The target is a DUF427 domain-containing protein from Gammaproteobacteria.

Target sequence: MSHLCIRLINSDELLVSADAGQVQQIEGNYYIHPDCIDKDKFETSDRIYNCPVKGTSYWVDVKTKRGYLNDICWVYPDPLPDYRHIAGWYGFYPEQRKYEIEI

Starting nanobody: EVQLQASGGGFVQPGGSLRLSCAASGATLSNYYEGWFRQAPGKEREFVSAINLANGERHYYADSVKGRFTISRDNSKNTVYLQMNSLRAEDTATYYCAWFRDGPTPDREDYWGQGTQVTVSS

The two are predicted to dock like this:
């Protein structure tokens, strides 16, 4: 993989553009370096998910051209020790109804 | 829709073995952890073990069970197994199988089976 894009299905709006060094694929999910995340659009919420394997994550929302979408991705700010390499990276499911991942 | 059926609990002496099964029915979902939690009376539920099938099958164990418990999956039966060896009194609990997520999303939810009792006593 040399480059990854994430686009909204309905509007074709580009959410994420990342080079290979800014992407990790961990247990089937894509983790995107925070530098690729537009902080004017993406907002980390106070809603949490406690993963027994990786630790506590936060749901992340996004402001799109067509409106606000909740829970589009997640972030582990302080993951369990075995997953320190994804601390602060944004997780995306490879298959999701709202967006497509292009490689 | 996804329903999880846990079975295989029972009464066993210390040092003995049991094998738990978690059969799933309904939709097949990718990118879940499939595994086991346990809860003893008066204690909080705790993680025991999980398997993740994405890209090279990975196994996870709580420190308290490493080396004694082994998780495995039969893909043709959509069933996860927990082989529990060298059982101790401290392993006595209700064991719950679960499918849980890497991260949150409105399209995915956690699934829990009914518990199966494991009692380890002389």
């Amino acid at each position: 993989m040399s480059h990854l894009c994430i686009r909204l299905i309905n509007s074709d709006e580009l959410l994420v553009s990342a080079d290979a060094g800014q992407v990790q694929q961990i247990e089937g999910n894509y983790y995107i370096h925070p530098d690729c995340i537009d902080k004017d659009k993406f907002e980390t919420s106070d809603r949490i998910y406690n993963c027994p394997v990786k630790g506590t994550s936060y749901w992340v929302d996004v402001k799109t051209k067509r409106g606000y979408l909740n829970d589009i991705c997640w972030v582990y700010p302080d993951p369990l020790p075995d997953y320190r390499h994804i601390a602060g990276w944004y997780g995306f499911y490879p298959e999701q109804r709202k967006y497509e991942i292009e490689i | 829709e996804v329903q999880l059926q846990a079975s295989g609990g029972g009464f066993v002496q210390p040092g003995g073995s049991l094998r738990l099964s978690c059969a799933a029915s309904g939709a097949t979902l990718s990118n879940y952890y499939e595994g086991w939690f346990r809860q003893a009376p008066g204690k909080e539920r705790e993680f025991v073990s999980a398997i993740n099938l994405a890209n090279g099958e990975r196994h996870y164990y709580a420190d308290s069970v490493k080396g004694r418990f082994t998780i495995s999956r039969d893909n043709s039966k959509n069933t996860v197994y927990l082989q529990m060896n060298s059982l101790r009194a401290e392993d006595t609990a209700t064991y719950y199988c679960a499918w849980f997520r890497d991260g949150p999303t409105p399209d995915r939810e956690d699934y829990w089976g009914q518990g199966t009792q494991v009692t380890v006593s002389s």

Every structure here, and every gain, loss or tie in binding, is a computational estimate rather than a measurement.

## Mutant 1: P104->R

P104, in the binder's CDR3 loop, rests against the target's Y49, W59 and W74. The P104->R mutant is predicted to bind less tightly than the starting design, which remains the reference, our best design so far.

The mutant cannot be placed reliably on the target, so its contacts are unknown. A compact proline ring probably suits these aromatics better than a long, charged arginine.

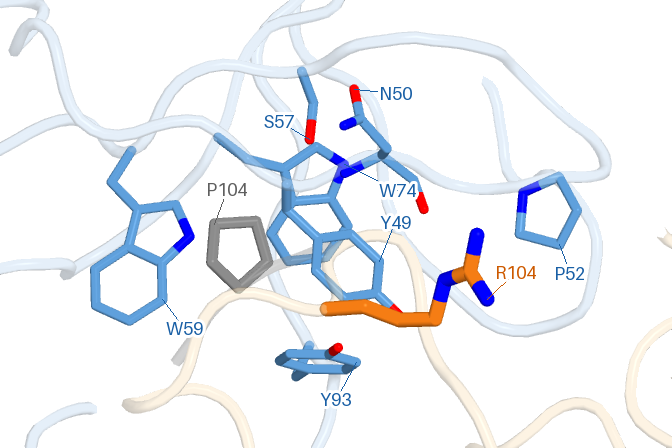
P104->R laid onto the starting pose near target Y49, W59 and W74, with the old side chain gray, the new one orange and target residues blue. Throughout, dashed lines are the polar contacts of just the one model drawn; the discussion ignores those that don't recur across predictions.

## Mutant 2: G103->D

G103 in CDR3 makes only a backbone hydrogen bond to the target's Y93. Modelled with G103->D, the binder binds far more strongly and becomes the reference.

The aspartate hydrogen-bonds to target N29, Y31 and Y76, lies against K54 and W74, and forms a salt bridge with K54. The binder's neighboring D102 gives up its Y31 bond and salt bridge but gains a backbone bond to K54. Position 103 seems the better place to present a carboxylate to this polar pocket.

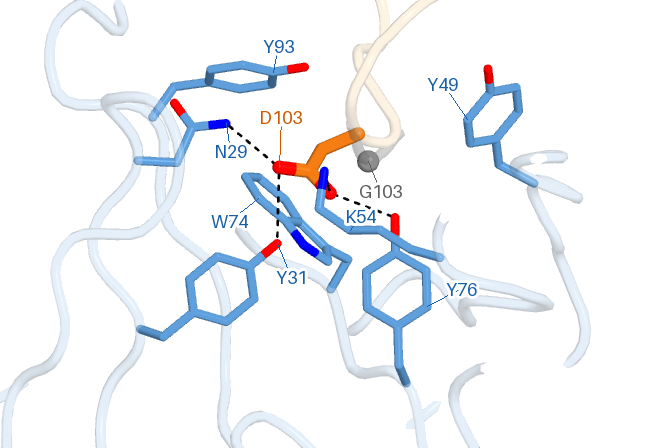
G103->D among target N29, Y31, K54, W74 and Y76.

## Mutant 3: D102->R

CDR3's D102 now has that backbone bond to target K54 and sits near the target's E27, another negative charge. According to the structural model, D102->R increases binding, so the swap is carried forward.

R102 makes backbone bonds to target K54 and Y76, and binder R108 gains a hydrogen bond to target Y93. No new salt bridge appears, so relief of charge repulsion is the likely benefit.

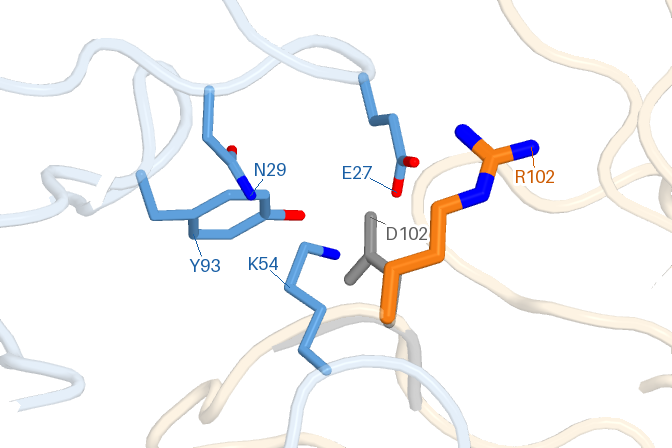
D102->R near target E27, N29 and K54.

## Mutant 4: D110->E

D110, late in CDR3, only grazes the target's Y49. With D110->E, predicted binding holds steady, and the reference keeps its aspartate.

Glutamate brushes Y49 just as lightly, while a few contacts shift elsewhere, mostly around target Y93. A longer acid apparently has little to offer at this edge.

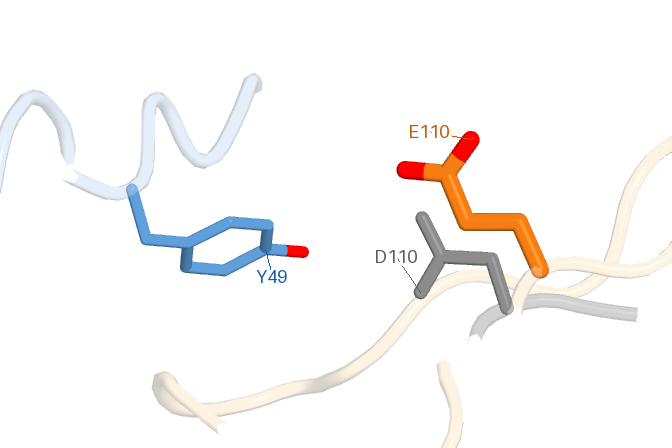
D110->E beside target Y49.

## Mutant 5: D103->G

This swap removes the CDR3 side chain that engages target N29, Y31, K54, W74 and Y76. The D103->G complex is predicted to be far less tightly bound than the reference.

Glycine manages only a backbone bond to target Y93, and binder R102 loses its backbone bond to target Y76. With no acid at either 102 or 103, the pocket's donors and positive charge probably lack a good partner.

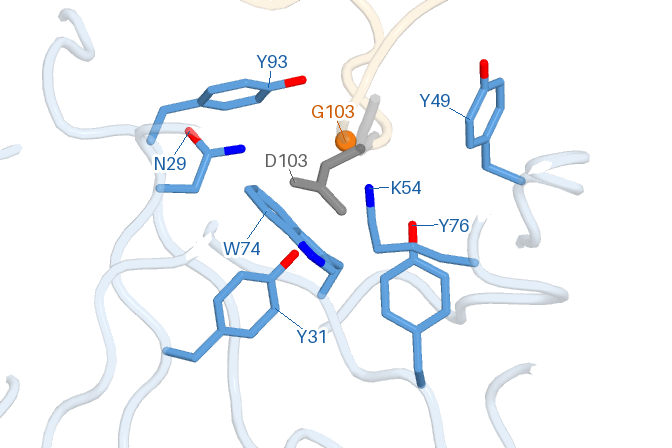
D103->G with target N29, Y31, K54 and Y76.

## Mutant 6: Y33->R

Y33 in CDR1 hydrogen-bonds to target E27, K54 and Y83 and nestles against E27, C51 and V53. The Y33->R binder is computed to bind much more weakly than the reference.

Arginine forms a salt bridge with E27 and still reaches V53 and Y83, but it brings positive charge close to K54. Binder N52 also loses its hydrogen bond to E27. A neutral, hydrogen-bonding ring probably fits better between the target's opposite charges.

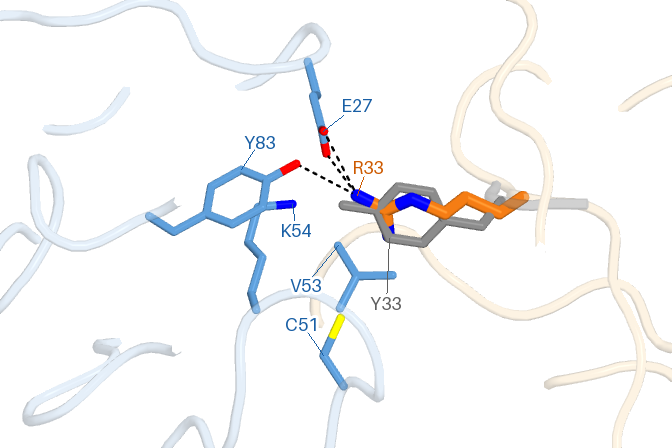
Y33->R among target E27, V53, K54 and Y83.

## Mutant 7: F100->A

F100 in CDR3 covers the target's P52 and V53. In the structural model, F100->A decreases binding, so phenylalanine stays.

Alanine touches only P52. A lone methyl group is likely too small to bury much of this hydrophobic patch.

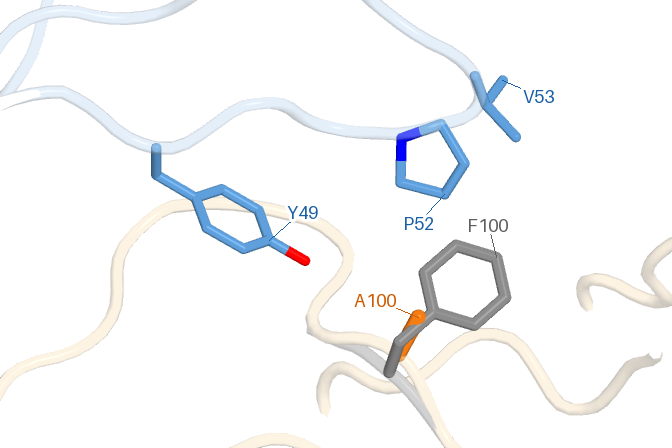
F100->A beside target P52 and V53.

## Mutant 8: T105->M and P106->R

In CDR3, T105 leans on the target's Y93 and P106 on its W59. With T105->M and P106->R together, predicted binding improves, and both swaps enter the reference.

M105 stays against Y93, to which binder D103 and P104 gain backbone bonds. R106 keeps the W59 contact and adds a salt bridge to target D71, though it also approaches the target's positive K98. Better hydrophobic packing or the new charge pair could be responsible, and this mutant alone cannot separate them.

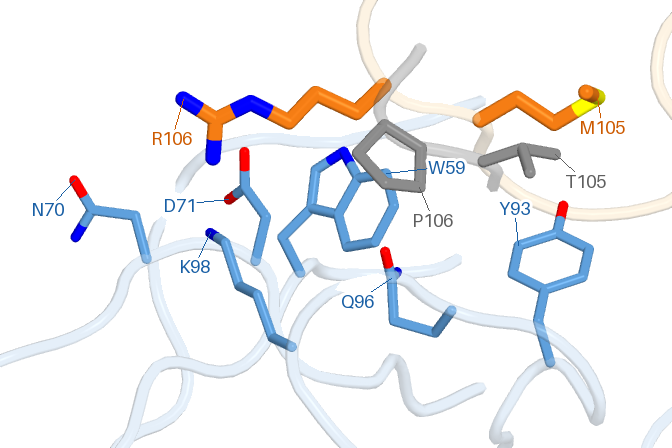
T105->M and P106->R near target W59, D71, Y93 and K98.

## Mutant 9: Y33->N and R101->H

CDR1's Y33 bonds to target E27 and K54 and touches V53, while CDR3's R101 lies against target Y49 and makes a backbone bond to it. The mutant carrying Y33->N and R101->H is expected to bind less tightly than the reference.

Histidine preserves both Y49 interactions, but asparagine merely skims target C51 and V53. The lost reach of tyrosine is the likelier cause, although neither swap is tested alone.

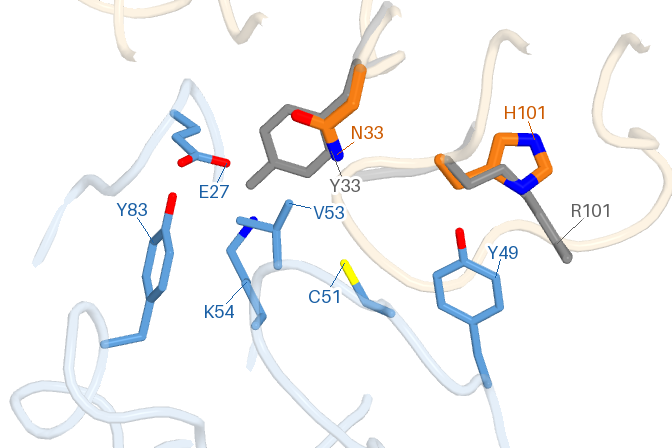
Y33->N and R101->H with target E27, Y49, V53 and K54.

## Mutant 10: R106->P

R106 in CDR3 touches target W59, pairs with D71 and sits near K98. Modelled with R106->P, the binder binds about as strongly as the reference, which retains arginine.

Proline still meets W59, but both the salt bridge and the repulsion disappear. Because this mutant keeps M105 while restoring the original proline, it points to T105->M as the source of the gain in mutant 8.

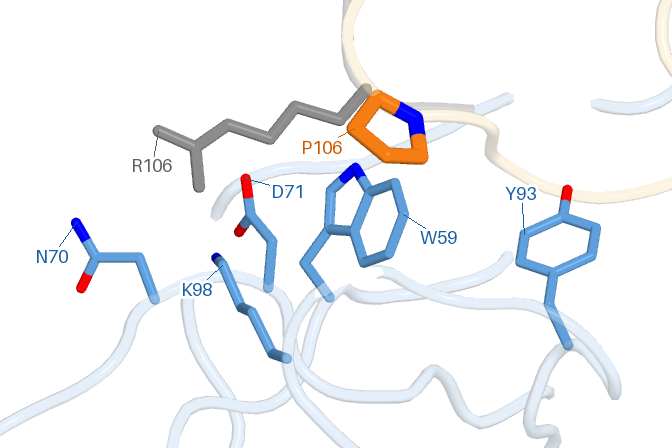
R106->P near target W59, D71 and K98.

## Mutant 11: R106->S

The same binder arginine, set among target W59, D71 and K98, now becomes a small polar residue. According to the model, R106->S leaves binding essentially unaffected, and the reference stands.

Serine makes only glancing contact with W59 and D71, so even the packing here seems dispensable. Arginine's attraction to D71 may be offset by its closeness to K98.

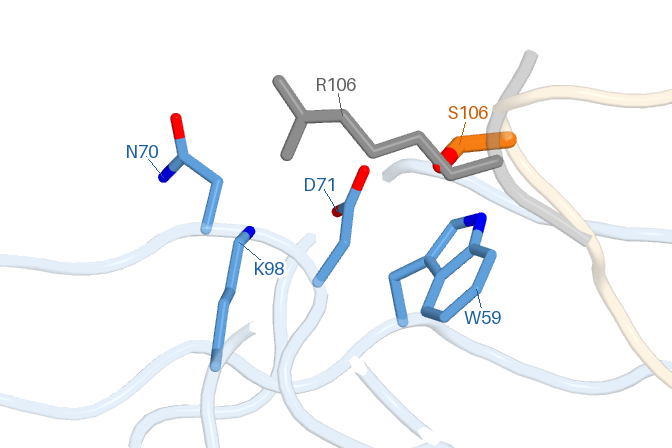
R106->S beside target W59, D71 and K98.

## Mutant 12: F100->I and M105->I

In CDR3, F100 sits over target P52 and V53, and M105 against target Y93. With F100->I and M105->I, computed binding weakens, and neither is kept.

I100 reaches P52 but not V53, while I105 still meets Y93. Isoleucine branches close to the backbone and may fit one or both sites less well, but the contacts do not settle which.

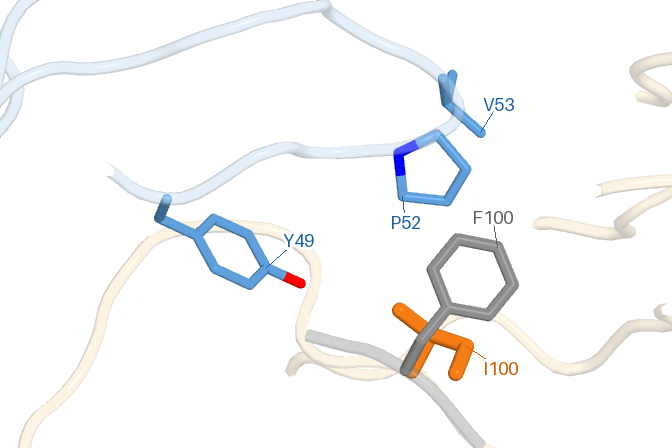
F100->I with target Y49, P52 and V53.

## Mutant 13: R102->Y and M105->L

CDR3's R102 makes backbone bonds to target K54 and Y76, and M105 contacts target Y93. The complex with R102->Y and M105->L is predicted to be less tightly bound than the reference.

All of those contacts survive, and the tyrosine adds packing against target E27, so the contacts do not explain the drop. Losing positive charge near E27 or losing methionine's flexibility could each play a part.

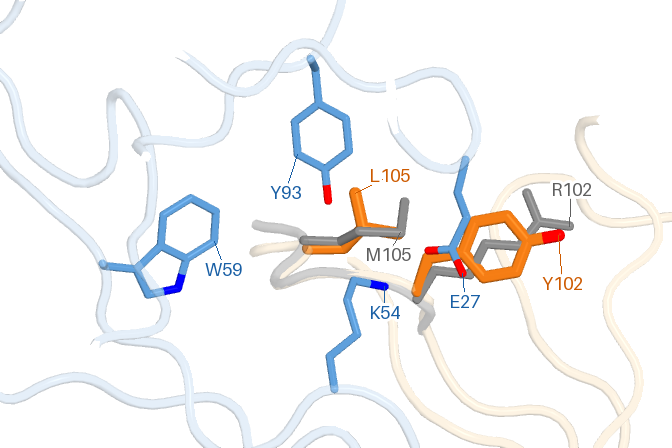
R102->Y and M105->L near target E27, K54 and Y93.

## Mutant 14: F100->M and R102->K

These CDR3 swaps replace the ring over target P52 and V53 and the arginine with backbone bonds to target K54 and Y76. Modelled with F100->M and R102->K, the binder binds about as strongly as the reference, which stays unchanged.

Lysine preserves the charge and both backbone bonds. Methionine touches only P52, as alanine and isoleucine do, so the V53 contact does not appear essential at position 100. A long, flexible hydrophobic chain may be an adequate substitute for the ring.

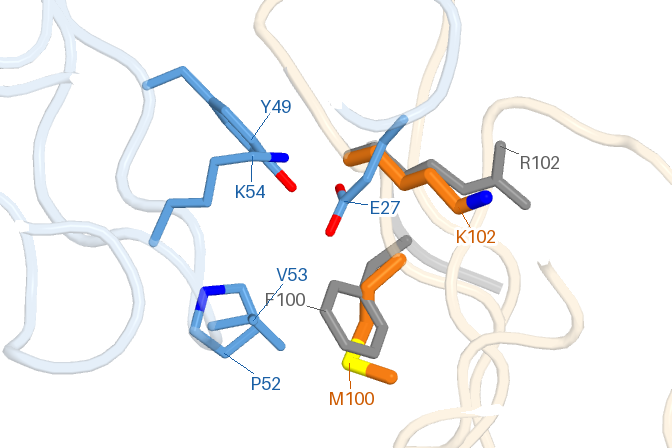
F100->M and R102->K with target E27, P52, V53 and K54.

## Mutant 15: D103->G and M105->P

CDR3's D103, though close to the target's negative E27, bonds to target N29, Y31 and Y76 and pairs with K54. Binder M105 rests on target Y93. In the structural model, combining D103->G and M105->P decreases binding relative to the reference.

Glycine keeps only a backbone bond to Y93. Proline settles against target Y49, which binder R101 no longer contacts. Given mutant 5, the missing carboxylate probably contributes, while proline's share is unclear.

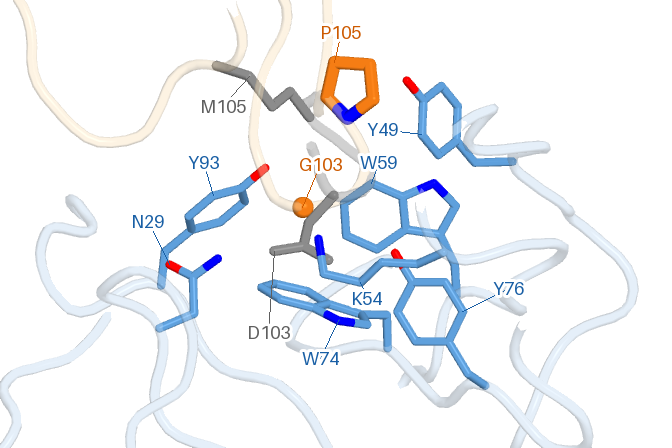
D103->G and M105->P among target N29, Y49, K54, Y76 and Y93.

## Mutant 16: D103->A and M105->G

Binder D103 fills the polar pocket around target K54, and binder M105 lies along target Y93. With D103->A and M105->G, predicted binding weakens sharply against the reference.

Alanine touches target W74 and Y93 but cannot replace the acid's hydrogen bonds or salt bridge. Glycine hardly reaches target W59 and Y93 and may loosen the loop. The large drop plausibly reflects losing polar and hydrophobic contacts together.

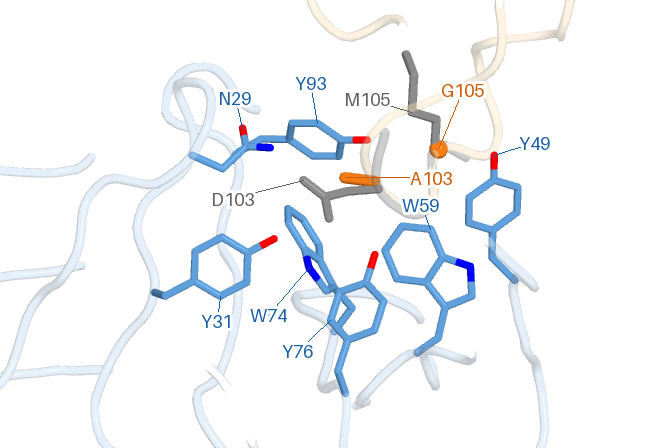
D103->A and M105->G near target Y31, W59, W74 and Y93.

## Mutant 17: D103->G and R106->A

Both CDR3 residues form salt bridges, D103 with target K54 and R106 with target D71. The mutant with D103->G and R106->A is expected to bind less tightly than the reference.

Glycine only brushes target N29 and W74, and binder R102 and P104 lose backbone bonds to target Y76 and Y93, respectively. Alanine still sits against target W59 and D71. Since position 106 tolerates proline and serine, the lost aspartate is the likelier cause.

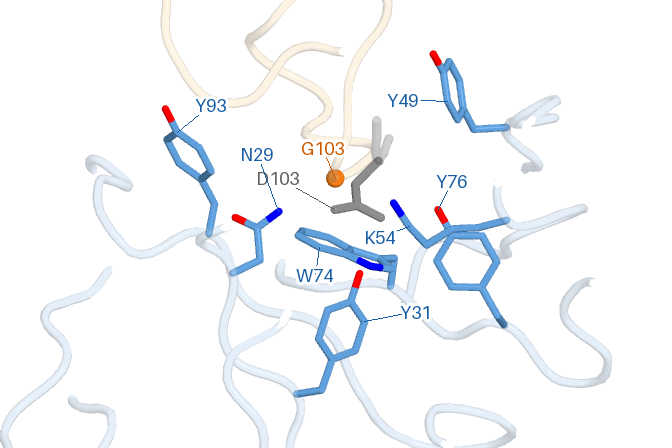
D103->G beside target N29, K54, W74 and Y76.

## What this target wants

The best design is mutant 8, which carries D102->R, G103->D, T105->M and P106->R. It has a confidently modelled interface and is predicted to bind far better than the starting nanobody.

Final sequence: EVQLQASGGGFVQPGGSLRLSCAASGATLSNYYEGWFRQAPGKEREFVSAINLANGERHYYADSVKGRFTISRDNSKNTVYLQMNSLRAEDTATYYCAWFRRDPMRDREDYWGQGTQVTVSS

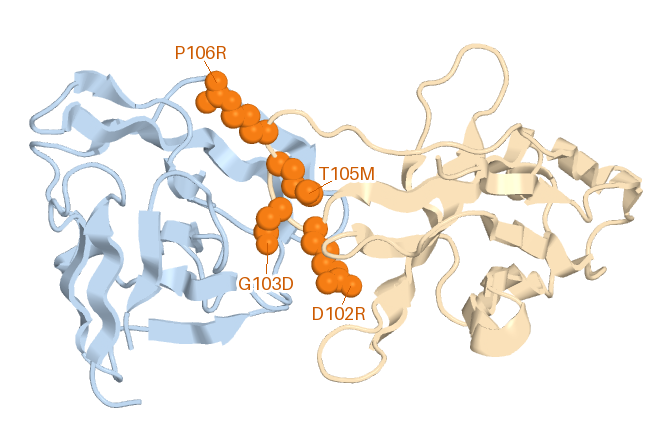
The final complex, with the target pale blue, the binder pale orange and side chains that differ from the start as orange spheres.

Above all, the predictions favor an aspartate at binder position 103, where it pairs with target K54 and accepts hydrogen bonds from N29, Y31 and Y76. Next door at 102, they prefer a positive residue to a second acid near target E27. At binder position 33, they favor tyrosine, which can bond to both E27 and K54 without carrying a charge.

Around these polar contacts, the models favor hydrophobic packing. Binder P104 sits among target Y49, W59 and W74, and binder M105 lies against target Y93. Phenylalanine, or perhaps methionine, at 100 covers target P52 alongside the binder's framework residues F37 and F47, which go untested. Binder positions 106 and 110 tolerate the swaps tried.

The predictions argue against removing the acid at 103, placing arginine at 33 or 104, and shrinking 100 to alanine. They also suggest judging a salt bridge by its surroundings: the one at 103 comes with a network of hydrogen bonds, whereas arginines at 33 and 106 each land near a target lysine and bring no predicted gain.